Engineer: The target is a proteinase inhibitor I42 chagasin domain-containing protein from Actinomycetes, possibly just one domain of it: MKTATRLTASLALGMALAATTAAVPGDATAAPHPHQIRAARSVTLTNADDGRTVTVARGDTVTVKLTGIRDQGVRWAWSEPAATAPGVLRRSRGGTSPDGGASAVFRAVGRGTSDVTAYRRCVAAPGHVCPRIVIRWRAAVVVK

The starting binder is a nanobody: EVQLVESGGGLVQAGGSLRLSCVASGISISGRPMAWYRQPPGNERDWVATIDGGSTEYADSVKGRFTVSRDNAKNTLYLQMNSLEPEDTATYYCWDARLLIWGQGTLVTVSS

This is the structural model for those sequences.
Amino acid sequence: MKTATRLTASLALGMALAATTAAVPGDATAAPHPHQIRAARSVTLTNADDGRTVTVARGDTVTVKLTGIRDQGVRWAWSEPAATAPGVLRRSRGGTSPDGGASAVFRAVGRGTSDVTAYRRCVAAPGHVCPRIVIRWRAAVVVK
Amino acid sequence: EVQLVESGGGLVQAGGSLRLSCVASGISISGRPMAWYRQPPGNERDWVATIDGGSTEYADSVKGRFTVSRDNAKNTLYLQMNSLEPEDTATYYCWDARLLIWGQGTLVTVSS
């Protein structure tokens, strides 16, 4: 058994650029503001991140990459990861592969919490029988 | 470290019975989807029985003869095998579905 190193959302964003000065009523930049430009971050979650909660900001991406497993003549295959709250996380890409892996990329689009879920099932080759076990993978994504 | 250790295999005459045990350490087996598999000599490992929460499921070849159960207090999964046939001869493996880990196996030999 291997314990995967968890990826915690690691870095505070890069430093804000200096803001422009005060503005008048007809100007969208009415006052000098420190203007923080934060590079969008990408967080990757894998098989080992089951049960994890991560926090991201709007505009960040969350990538889920789940590997399938071939074992003893059968393949354990993941469904395409899905967000439970599409107003919080919106899937921009996703799919499954013939080897049983699945992936998806989500963009954080609204404040709140969404789970990302996927389900692993046995897929039998001809002549083999699969148990009907379903394993859920789930991570919680908090968008600030 | 999570480990599964099978025991209770041996030589038994056709028509006989045997109970296999799988003692788990490093995890609680309560409620977990777990299974028994078997590998006949020279063949691939075949699914035998599953327990998932309170539900059980069996391969057609063993239905009515084998029963999977667990004792949560002893952290042990069981396979009761009755009316054994020579084709039940195999190394039997305990398996945890969430972690995809195997025990080391226990050999069952059924003689005619």

How does it sit?

Analyst: All structures and binding outcomes here are computed rather than measured. Numbering is sequential along each chain, with no antibody scheme. The binder's CDR3 lies against target strand residues I69, W76, R120 and I135, while CDR1 and CDR2 meet the target loop carrying R132 and I133. From the framework, E44 hydrogen-bonds to target H128, R45 to Q72 and W102 to D71, and W47 rests on target V129 and P131.

Engineer: Binder R98, in CDR3, rests against target I135. What does R98Y do?

Analyst: It is predicted to impair binding. The tyrosine keeps I135 and hydrogen-bonds to target D50, but the pose shifts, and binder P33 now meets I135 too. The new bond may not make up for losing a positive charge near that aspartate.

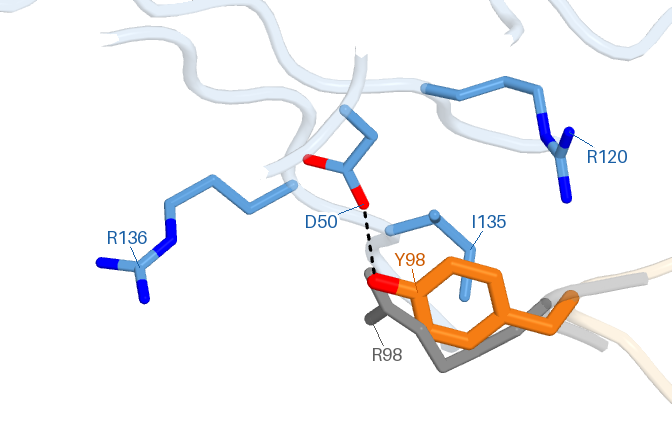
R98Y beside target D50, R120, I135 and R136, with the old side chain in gray, the new one in orange and target residues in blue. Each close-up shows one of several predicted models, with close polar atoms joined by dashes; the text counts only contacts that most of the models share.

Engineer: And R98E, reversing the charge beside target I135?

Analyst: Predicted binding is reduced. Glutamate still touches I135, as does binder P33, so lost packing does not explain it. An acid may be unwelcome near target D50.

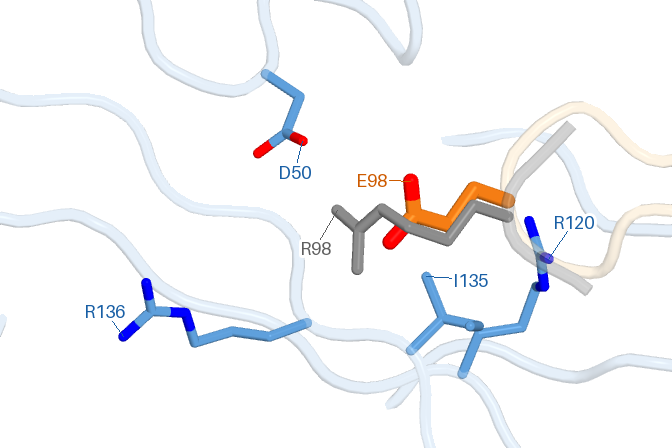
R98E with target D50, R120, I135 and R136.

Engineer: Take R98T, L99T and L100S together. Binder R98 touches target I135, L99 has no consistent partner, and L100 lies against target I69 and R120.

Analyst: This mutant is much less likely to bind, by the model, and has no reliable pose. Small polar side chains probably leave the target's isoleucines uncovered, though the edits cannot be judged separately.

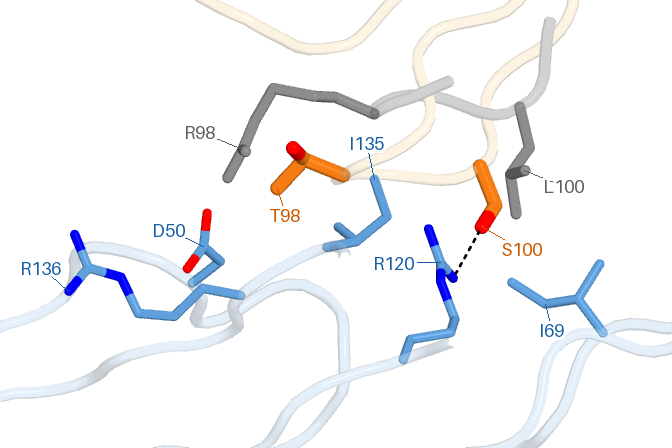
L100S and R98T with target D50, I69, R120, I135 and R136.

Engineer: What about S28T, S55T and L100I? Neither serine holds on to the target, while the leucine meets its I69 and R120.

Analyst: The calculation disfavors the combination. The threonines also stay free. Isoleucine keeps both partners and adds target W76, and binder P33 picks up I135, so the contacts do not account for the decline.

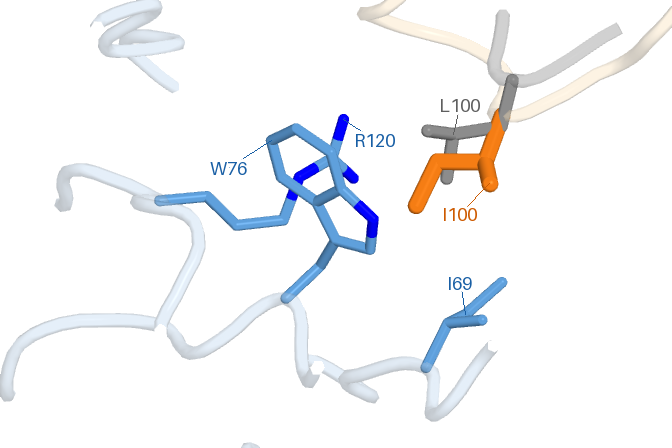
L100I with target I69, W76 and R120.

Engineer: Next come W95E, R98N and L100W, all in CDR3. Binder W95 sits against target W76, R98 against I135, and L100 against I69 and R120.

Analyst: That is expected to be a far weaker binder, and the model cannot place it with confidence. Replacing an aromatic contact with a charge could be costly, but either of the other edits might contribute.

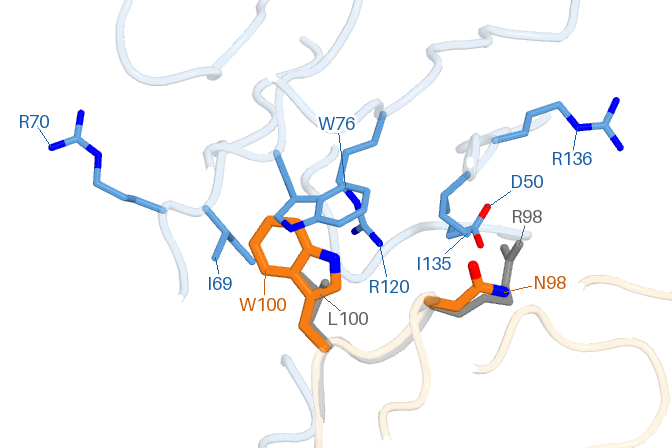
L100W and R98N, laid onto the parent sequence's pose, with target D50, I69, W76, R120 and I135.

Engineer: Since binder R98 touches the nonpolar target I135, how does R98L fare?

Analyst: Predicted binding is sharply reduced, with no dependable pose to inspect. Tyrosine, glutamate and leucine all fall short of arginine, which suggests that its length and positive charge matter beyond simply covering I135.

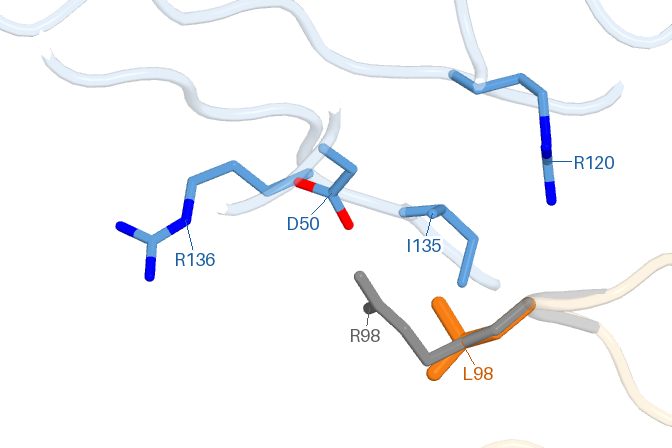
R98L, laid onto the parent sequence's pose, with target D50, R120, I135 and R136.

Engineer: What does L100V alone do, where the leucine touches target I69 and R120?

Analyst: The mutant is less likely to bind, by the model. Valine retains I69 but no longer reaches R120, while binder P33 gains I135. Valine may be too short, and like isoleucine it branches close to the backbone, which might fit poorly here.

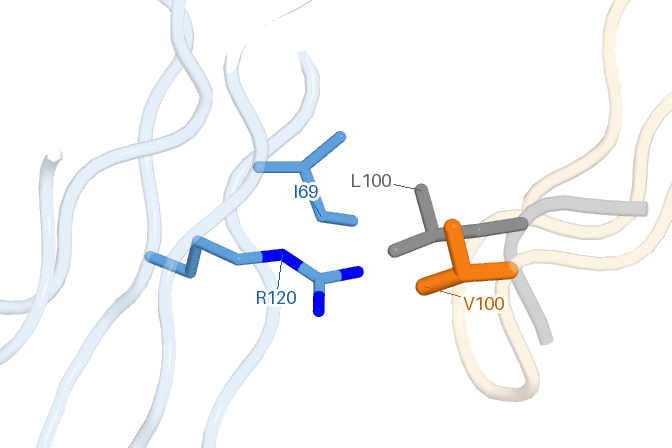
L100V with target I69 and R120.

Engineer: In CDR1, binder P33 leans on target I133. What happens with P33L?

Analyst: It is predicted to impair binding severely, and no convincing pose emerges. Leucine is also nonpolar, so the likelier trouble is its extra bulk or the loss of proline's backbone constraint.

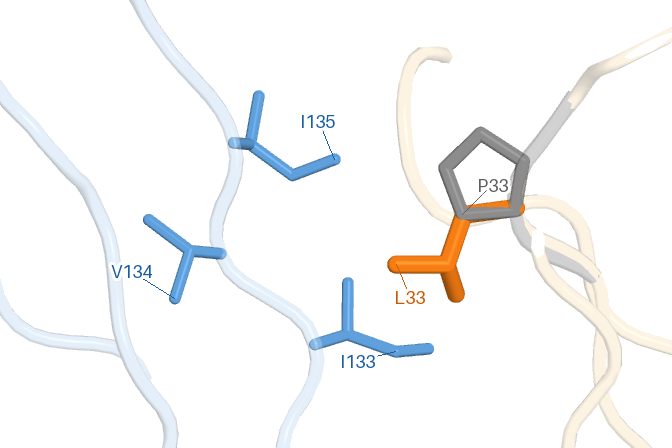
P33L, laid onto the parent sequence's pose, with target I133, V134 and I135.

Engineer: Consider P33M, E57Q and R98E. Binder P33 touches target I133 and R98 touches I135. E57, in CDR2, lies along target R132, forming a salt bridge with it and a hydrogen bond to its backbone.

Analyst: The set is strongly disfavored by the calculation, and its placement is uncertain. R98E is already unfavorable alone, and methionine may share leucine's difficulty at 33. This says little about E57Q itself.

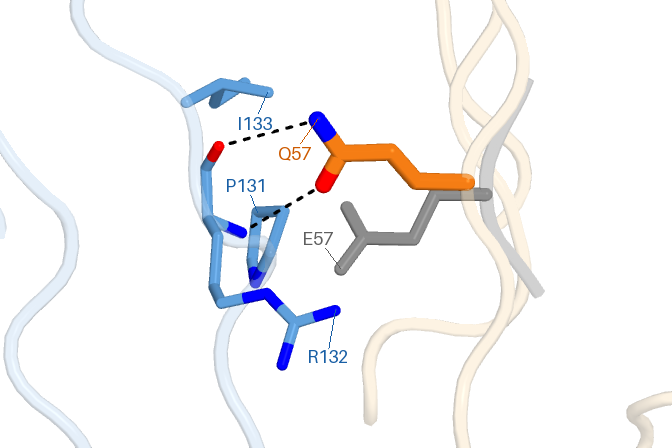
E57Q with target P131, R132 and I133.

Engineer: How about E57D, A97V and R98S? Binder E57 pairs with target R132, and R98 meets I135. A97 touches target I133 and hydrogen-bonds through its own backbone to R120.

Analyst: A much weaker binder is expected, again without a settled pose. Aspartate shortens the acid's reach, valine may crowd the alanine's spot, and serine gives up arginine's length and charge. Any of these could matter.

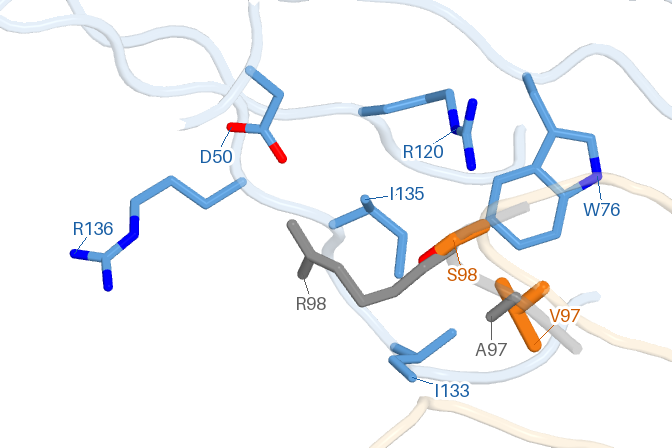
A97V and R98S with target D50, W76, R120, I133, I135 and R136.

Engineer: Now P33E, E57S and L100W, where the old residues touch target I133, R132, and I69 with R120, respectively.

Analyst: Predicted binding is greatly reduced, and no pose can be trusted. A charge beside I133 is a plausible cause. Tryptophan may be too large at 100, but it appears only alongside other edits, so that stays open.

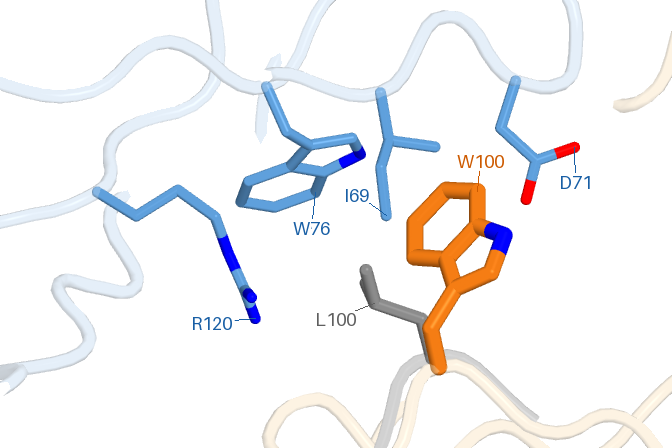
L100W, laid onto the parent sequence's pose, with target I69, D71, W76 and R120.

Engineer: And E57P, L99I and L100M? Binder E57 has its salt bridge and hydrogen bond to target R132, L99 has no regular contact, and L100 meets target I69 and R120.

Analyst: Together they are predicted to improve binding, and this mutant becomes the parent sequence. Proline gives up the polar bonds but still rests on R132, and I99 stays free. Methionine keeps I69 and R120 and extends to target D71 and W76. Binder W47 now touches target R132, W95 touches P131, and binder T50 hydrogen-bonds to the P131 backbone. A closer fit at both sites may outweigh the lost salt bridge, though no single edit can take the credit.

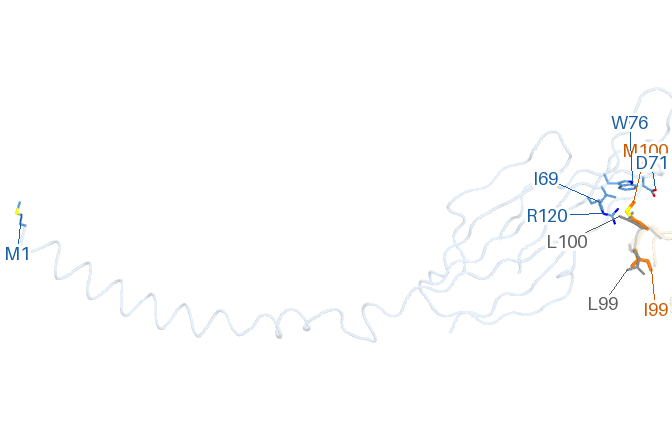
L100M and L99I with target M1, I69, D71, W76 and R120.

Engineer: In this parent sequence, A97 nestles against target I133 and I135, with its backbone bonded to R120. What does A97F do?

Analyst: It makes the design far less likely to bind, by the model, which finds no secure placement. There is probably no room for a ring where the backbone comes so close to the target.

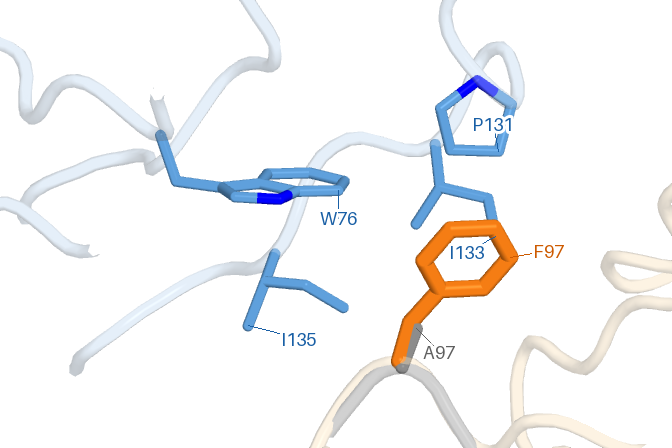
A97F, laid onto the parent sequence's pose, with target W76, P131, I133 and I135.

Engineer: Binder M100 touches target I69, D71, W76 and R120. What about M100F?

Analyst: Predicted binding is improved, and the edit joins the parent sequence. Phenylalanine keeps I69, D71 and W76 but lets go of R120. Binder R45 gains a salt bridge with target D71, and W95 reaches I133. In exchange, the backbone of binder R98 loses a hydrogen bond to target R120, and W102 leaves Q72. A flat, rigid ring probably fits beside I69 and W76 better than a flexible chain does.

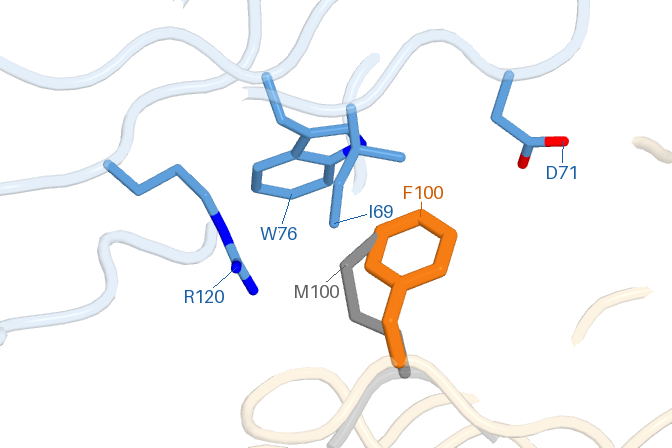
M100F with target I69, D71, W76 and R120.

Engineer: What follows from D52S, P57E and F100M? Binder D52 has no lasting contact, P57 rests on target R132, and F100 meets target I69, D71 and W76.

Analyst: This mutant is heavily disfavored by the calculation. S52 stays free, and glutamate regains the hydrogen bond to the R132 backbone without the salt bridge. Methionine touches I69, W76 and R120 but misses D71. Binder R45 loses its salt bridge to target D71, and binder T50 and W95 both lose P131. Undoing M100F probably explains some of the drop, and the loosening around P131 hints that proline at 57 helps, but D52S cannot be excluded.

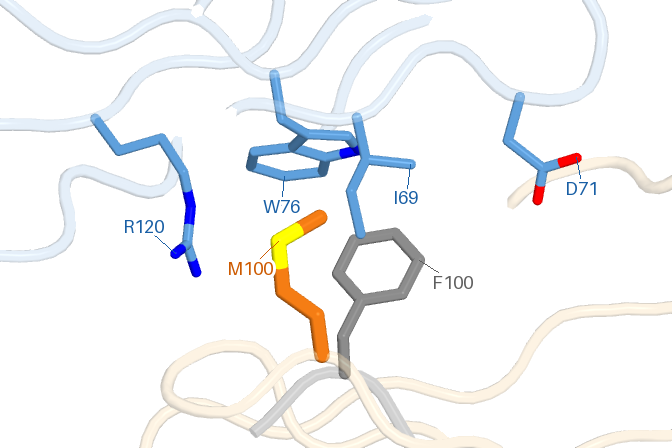
F100M with target I69, D71, W76 and R120.

Engineer: Which design comes out best overall?

Analyst: The one carrying E57P, L99I and L100F relative to the start. It is expected to be a much stronger binder, and its interface is modelled with confidence: EVQLVESGGGLVQAGGSLRLSCVASGISISGRPMAWYRQPPGNERDWVATIDGGSTPYADSVKGRFTVSRDNAKNTLYLQMNSLEPEDTATYYCWDARIFIWGQGTLVTVSS

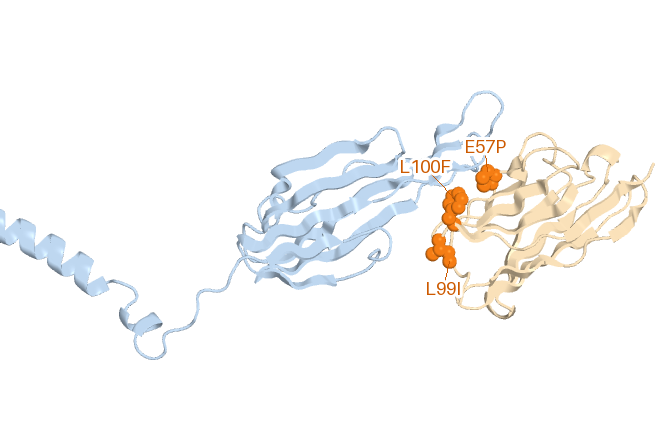
The whole final complex, with the target in pale blue, the binder in pale orange and side chains that differ from the start as orange spheres.

Engineer: So what does this target want from a binder?

Analyst: The predictions favor nonpolar cover for target I69, W76, P131, I133 and I135, with charged partners around it. Binder position 100 does best with phenylalanine against I69, D71 and W76, while W95 spans W76, P131 and I133. Binder P33 and A97 provide compact side chains against I133 and I135. Arginine is preferred at 98, where in the final design it forms a salt bridge with target D50 and a hydrogen bond to the R136 backbone.

Proline at binder 57 is compatible with target R132, so an acid is not required there, although the evidence comes only from combined edits. The framework contributes too: R45 pairs with target D71, E44 bonds to H128, and W47 lies along V129, P131 and R132.

The calculations argue against extra bulk at binder 33 or 97, tyrosine, glutamate or leucine at 98, valine at 100, and exchanging several CDR3 contact residues for polar ones at once.